Side-chain swaps in a minibinder against a bacterial CENP-V/GFA protein

The target is a bacterial CENP-V/GFA domain-containing protein.

Target sequence: MKKLNGSCLCGKVQIEVPDDFEYMGNCHCSECRKFTGSDYSSVGGLSSEKFRFKAGEDAVSIFQKSEETELAFCRICGSSLFSKKLKTGKHNIRLGILDDIPTHKPSFHIFTASKAPWNDITDNLIQFEKGPVK

Starting binder sequence: GPVESSNPRVRELAERAFDEISDQFLRDLLDAVRRGQVTPEQAADIFIDAFEMDFPDSLFTPEILRELRRVLTRVLAEMAAGGINTFEDFRRRQ

Predicted structure:
């Protein structure tokens, strides 16, 4: 299985995941926009047991957003790295930190009801106003 | 019945996914199929992706995923073609 390397801006944090994301999407929710400082967050999700730090885990800070969700960033350079879902055991990797190109790419947009008003979605991907679950 | 598979685990997962999916998300997905934006196969992939975000990875072996994809492709295609927008309505018509 091909491995994908990722790193924060300063290079202190280095990660590795298999090129085998279970899902890939673009999230326009307000929390993703705030955490990344970006119009939306492109993520690839996979089982937490497939994720590993290659270096710099001690430089990672966690914002405990809720009992379920941890948001990870490099405390040296501020790079948004991933979210971790504690009960389901998923890591959602910010695709922008990958140094290698994944074979697959995001296939949908979610939470477009809170999309940045200055952003125009120009691809043909399906758009969902809200998230998938009740 | 509405979810046809010889694998009871696949039947259970498909029904749980339809029980948990929001009405709006399912409606948007079916409308995308109807207007030709995605194929039923692509819609099933997106549905599974959405479902996998909320469920432990241990539930999804490659065999289960293949069969789930086949079942969801059929259900979503039938719902789209039949003008059916909720799984509850689809179930009643079976």
């Amino acid at each position: 299985m091909k491995k994908l390397n990722g790193s924060c801006l300063c290079g202190k944090v280095q990660i590795e995941v298999p090129d085998d994301f279970e899902y890939m999407g673009n999230c326009h929710c307000s929390e993703c926009r705030k955490f990344t400082g970006s119009d939306y967050s492109s993520v690839g999700g996979l089982s937490s047991e497939k994720f590993r730090f290659k270096a710099g885990e001690d430089a990672v800070s966690i914002f405990q957003k809720s009992e379920e969700t941890e948001l990870a960033f490099c405390r040296i350079c501020g790079s948004s790295l991933f979210s971790k879902k504690l009960k389901t055991g998923k890591h959602n990797i910010r695709l922008g930190i990958l140094d290698d190109i994944p074979t697959h790419k995001p296939s949908f947009h979610i939470f477009t009801a809170s999309k940045a008003p200055w952003n125009d979605i120009t691809d043909n991907l399906i758009q969902f106003e809200k998230g998938p679950v009740k | 019945g509405p979810v046809e598979s010889s694998n009871p685990r696949v039947r259970e997962l498909a029904e749980r996914a339809f029980d948990e999916i929001s009405d709006q998300f399912l409606r948007d997905l079916l409308d995308a199929v109807r207007r030709g934006q995605v194929t039923p196969e692509q819609a099933a992939d997106i549905f599974i992706d959405a479902f996998e975000m909320d469920f432990p990875d241990s539930l999804f072996t490659p065999e289960i995923l293949r069969e789930l994809r086949r079942v969801l492709t059929r259900v979503l295609a039938e719902m789209a073609a039949g003008g059916i927008n909720t799984f509850e309505d689809f179930r009643r018509r079976q």

All structures are computer models, and the effects on binding are predicted from their interfaces rather than measured.

The first mutant, Asp28Asn, is expected to hurt badly compared with the starting design, which remains the incumbent, or best design so far. Asp28, in the binder's second helix, lies against target Phe128. Asparagine is nearly the same size but neutral, and with it the binder cannot be placed reliably. This suggests that the charge matters, although the contact does not show why.

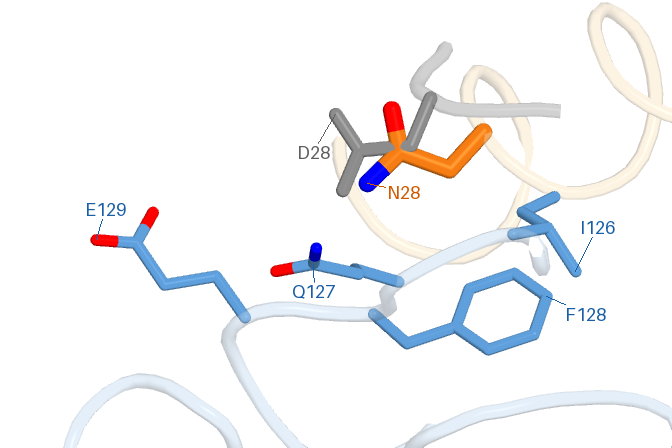
Asp28Asn with target Ile126 to Glu129, showing the old side chain in gray, the new in orange and target residues in blue. Each close-up shows one of several predicted models, with close polar atoms joined by dashes; the text counts only contacts that most of the models share.

Leu29Tyr, one position along, is also expected to hurt severely. The leucine touches target Phe128, whereas the mutant has no dependable docked arrangement. A larger ring with a polar tip probably fits poorly at this hydrophobic contact.

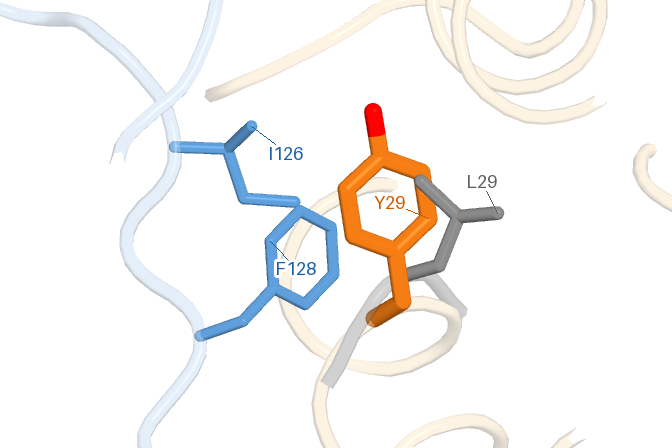
Leu29Tyr, overlaid on the incumbent's pose, with target Ile126 and Phe128.

Asp23Gln/Phe25Leu alters the start of the second helix and is expected to hurt greatly. Asp23 only grazes target Lys134, and glutamine finds no lasting partner. Leucine still meets target Phe128 and Pro132, as the phenylalanine does, but the binder shifts. It gains some hydrophobic contacts while losing hydrogen bonds to the backbone of target Pro132 and Leu125. Neither swap can be blamed alone.

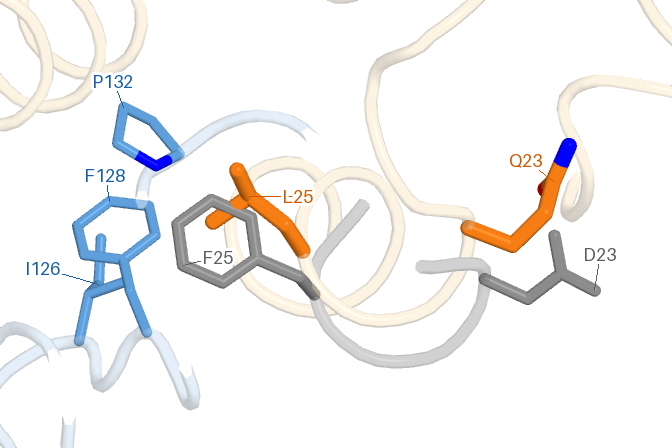
Asp23Gln/Phe25Leu, with the old binder overlaid on the new pose, beside target Ile126, Phe128 and Pro132.

In the third helix, Met53Arg is expected to hurt badly. Methionine rests against target Tyr23 and Pro132, and with arginine no convincing complex emerges. The likely cost is placing a charge among largely nonpolar groups.

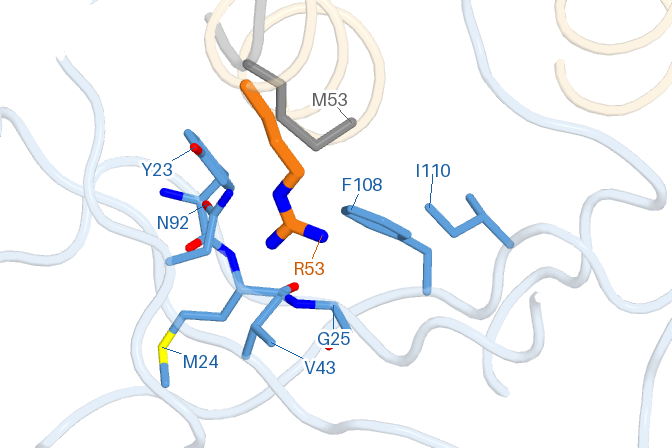
Met53Arg, overlaid on the incumbent's pose, with target Tyr23, Met24, Phe108 and Ile110.

Ile21His, in the loop after the first helix, is expected to hurt sharply. Isoleucine only brushes target Pro132, Val133 and Lys134, yet the mutant's placement is uncertain. Such light contacts do not explain the result, though the isoleucine may support the binder's own loop.

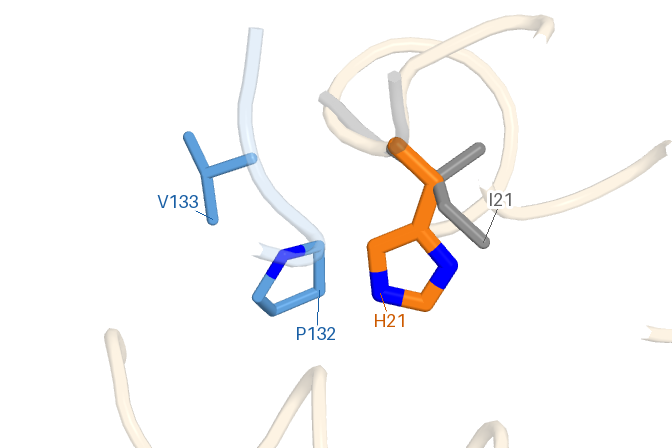
Ile21His with target Pro132 and Val133.

Together, Ile21Lys/Asp49Leu are expected to hurt severely. The swaps put a charge in that loop and remove one from the third helix, where Asp49 meets target Tyr23. The binder again has no reliable placement, so the contacts cannot separate the two effects.

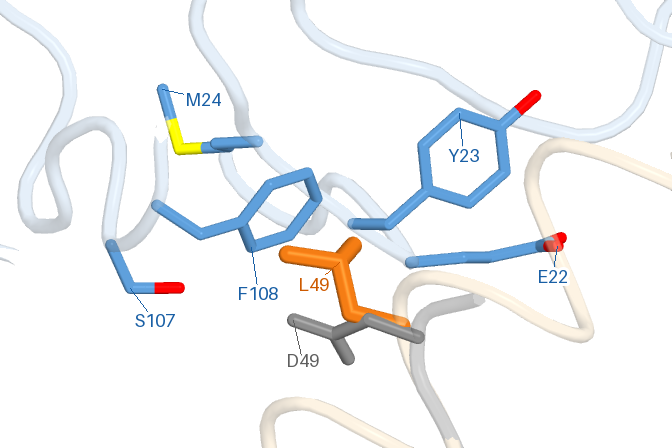
Asp49Leu from the double mutant, overlaid on the incumbent's pose, with target Glu22, Tyr23 and Phe108.

Taken alone, Asp49Leu is expected to hurt greatly. Leucine keeps the contact with target Tyr23 and reaches Phe108, but the binder moves, and its Met53 parts from target Tyr23 and Pro132. The added hydrophobic contact seems to come at the expense of existing ones.

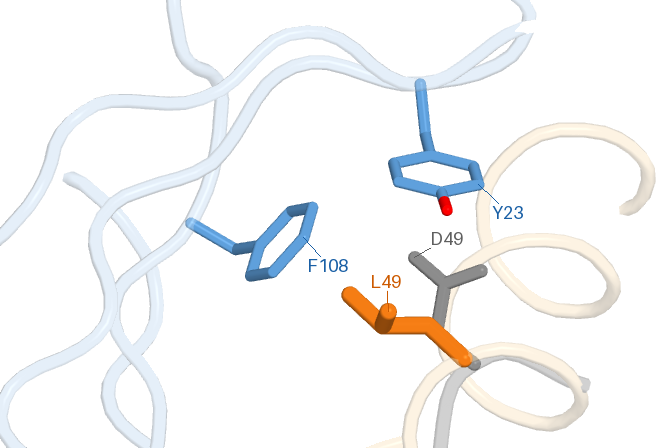
Asp49Leu, with the old binder overlaid on the new pose, beside target Tyr23 and Phe108.

Glu52Arg, in the third helix, is expected to help, and this mutant becomes the incumbent. The glutamate sits near target Glu22, another negative charge. Arginine instead lies against Glu22, and its backbone hydrogen-bonds to target Lys90. Relief of repulsion plausibly outweighs the lost contact between binder Met53 and target Pro132.

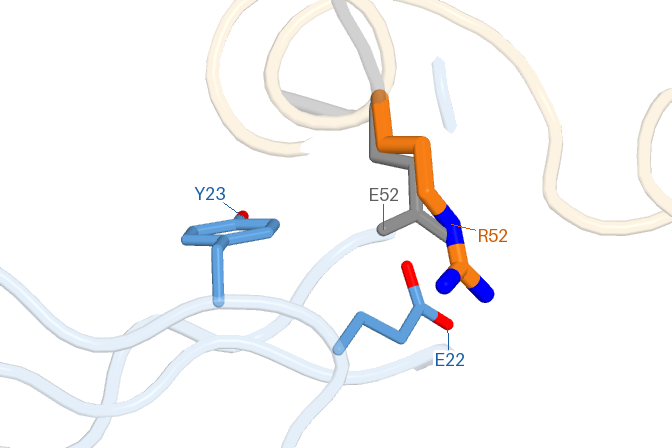
Glu52Arg with target Glu22 and Tyr23.

On this background, Asp49Pro/Asp57Glu is expected to hurt badly. Proline still touches target Tyr23. In the loop after the third helix, Glu57 reaches target Ser47 but, like the aspartate, holds a negative charge near target Glu22. Binder Arg52 and Phe55 both lose their backbone hydrogen bonds to target Lys90, which may account for part of the damage.

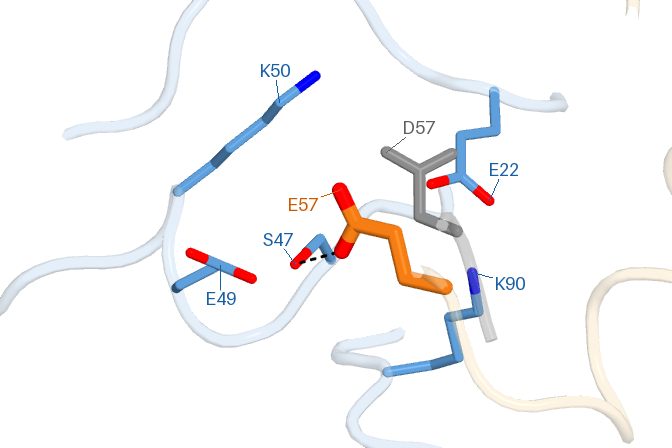
Asp57Glu with target Glu22, Ser47 and Lys90.

Phe25Ile/Asp57His is expected to hurt greatly. Histidine replaces the repulsion at target Glu22 with a hydrogen bond, and isoleucine keeps contact with target Phe128 and Pro132, but binder Ala50 separates from Pro132. Both mutants lacking Phe25 fare poorly, hinting that its ring matters, although neither isolates it.

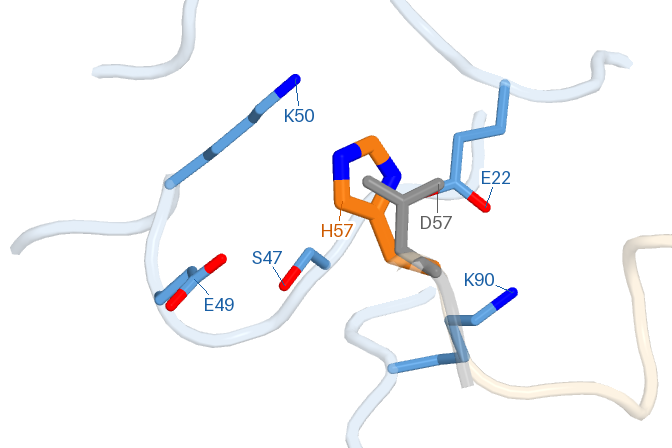
Asp57His with target Glu22, Ser47 and Lys90.

The pair Leu29Trp/Arg52Glu is expected to hurt severely, and it yields no trustworthy complex. It puts a bulky ring beside target Phe128 and restores the acid near target Glu22. Earlier single swaps suggest that both could contribute.

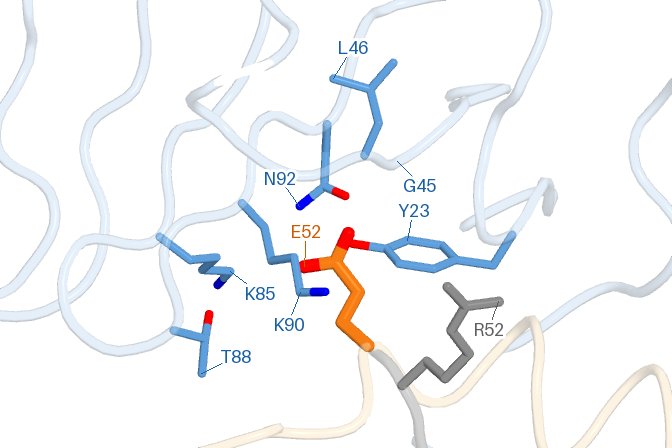
Arg52Glu, overlaid on the incumbent's pose, with target Tyr23, Lys85 and Lys90.

At the end of the first helix, Glu20Trp is expected to help, and it joins Arg52 in the incumbent. Glutamate engages target Lys134 through a hydrogen bond between backbones. Tryptophan brings a broad side chain against target Pro132 and Val133, and covering this nonpolar surface is the likely benefit. Binder Phe25 and Ile46 also gain contacts with target Gly131 and Phe108 respectively, while binder Asp54 leaves Val133.

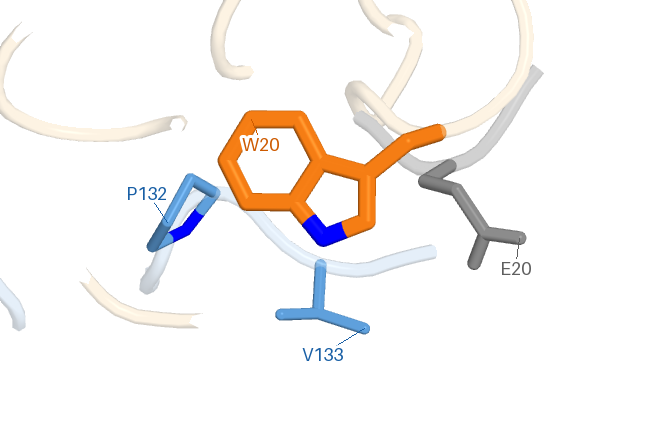
Glu20Trp with target Pro132 and Val133.

Asp49Pro by itself is expected to hurt. Proline touches target Glu22 as well as Tyr23, and binder Arg52 gains a salt bridge to Glu22. However, the backbone hydrogen bonds to target Lys90 vanish, as in the earlier proline mutant. Proline lacks the amide hydrogen that a helix relies on, so it may distort this segment.

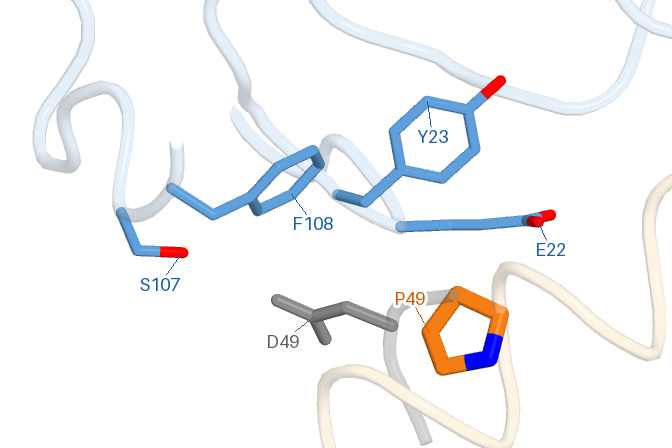
Asp49Pro with target Glu22, Tyr23, Ser107 and Phe108.

Met53Phe is expected to hurt sharply. The ring keeps contact with target Tyr23 and reaches Lys85, but binder Ile46 leaves target Phe108, and binder Asp57 loses a salt bridge to target Lys50. Since arginine also fares poorly here, the site appears to prefer a side chain that is both flexible and nonpolar.

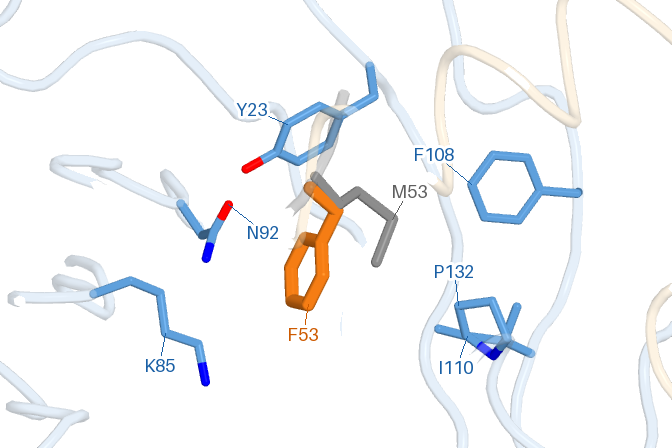
Met53Phe with target Tyr23, Lys85, Phe108 and Pro132.

Asp28Glu/Asp57Ser is expected to help, and both swaps pass into the incumbent. The longer Glu28 stays against target Phe128 and hydrogen-bonds to the backbone of target Glu129, despite that residue's like charge. Ser57 gives up the salt bridge to target Lys50 but escapes repulsion by target Glu22, forming hydrogen bonds with both Glu22 and Lys90. A hydroxyl can donate and accept, which suits such mixed surroundings. Either swap, or both, may supply the gain.

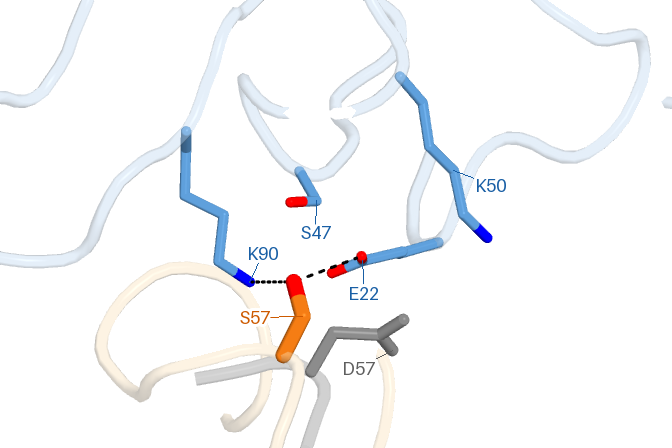
Asp57Ser with target Glu22, Ser47, Lys50 and Lys90.

Made next, Glu28Phe is expected to hurt badly. The ring lies against target Phe128 and Glu129 but cannot make the glutamate's hydrogen bond, and binder Trp20 loses its backbone bond to target Lys134. Together with the asparagine mutant, this points to a preference for an acid here.

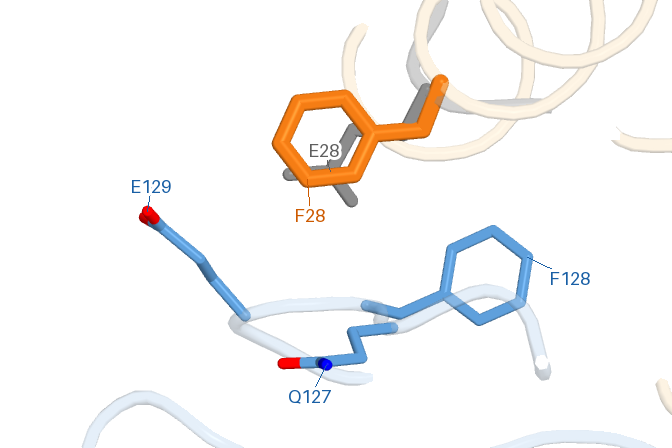
Glu28Phe with target Gln127, Phe128 and Glu129.

Ile46Ser, in the third helix, is expected to hurt. Isoleucine spans target Phe108, Ile126 and Phe128, whereas serine scarcely reaches Ile126. The small polar side chain presumably leaves this hydrophobic patch poorly covered.

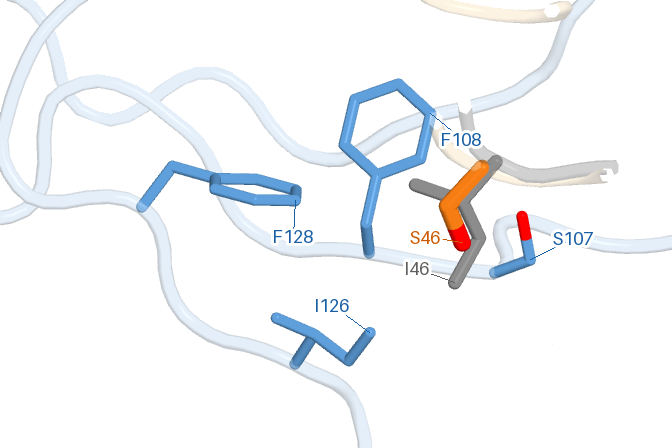
Ile46Ser with target Phe108, Ile126 and Phe128.

The best design overall is Glu20Trp/Asp28Glu/Glu52Arg/Asp57Ser, which is predicted to bind far better than the starting design.

Final binder sequence: GPVESSNPRVRELAERAFDWISDQFLRELLDAVRRGQVTPEQAADIFIDAFRMDFPSSLFTPEILRELRRVLTRVLAEMAAGGINTFEDFRRRQ

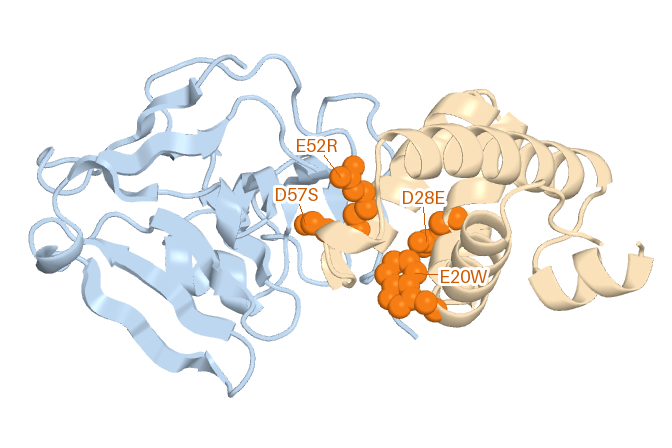
The final complex, with the target in pale blue, the binder in pale orange and side chains that differ from the start as orange spheres.

The predictions favor a binder that covers the target's nonpolar surface with closely fitted side chains. Binder Phe25, Leu29 and Ile46 gather around target Phe128, a flexible Met53 meets target Tyr23 and Pro132, and a large aromatic at binder position 20 covers target Pro132 and Val133. Hydrogen bonds involving the backbone tie the binder to target Lys90, Asn124, Leu125, Pro132 and Lys134.

Among the binder's polar positions, the predictions favor aspartate at 49, arginine at 52 beside target Glu22, and glutamate at 28 combined with serine at 57. They argue against an acid at 52, a neutral residue at 28, bulky rings at 29 or 53, arginine at 53, polar replacements for Ile21 or Ile46, and leucine or proline at 49. In these models, a new local contact seldom pays when it shifts the binder or breaks its backbone hydrogen bonds.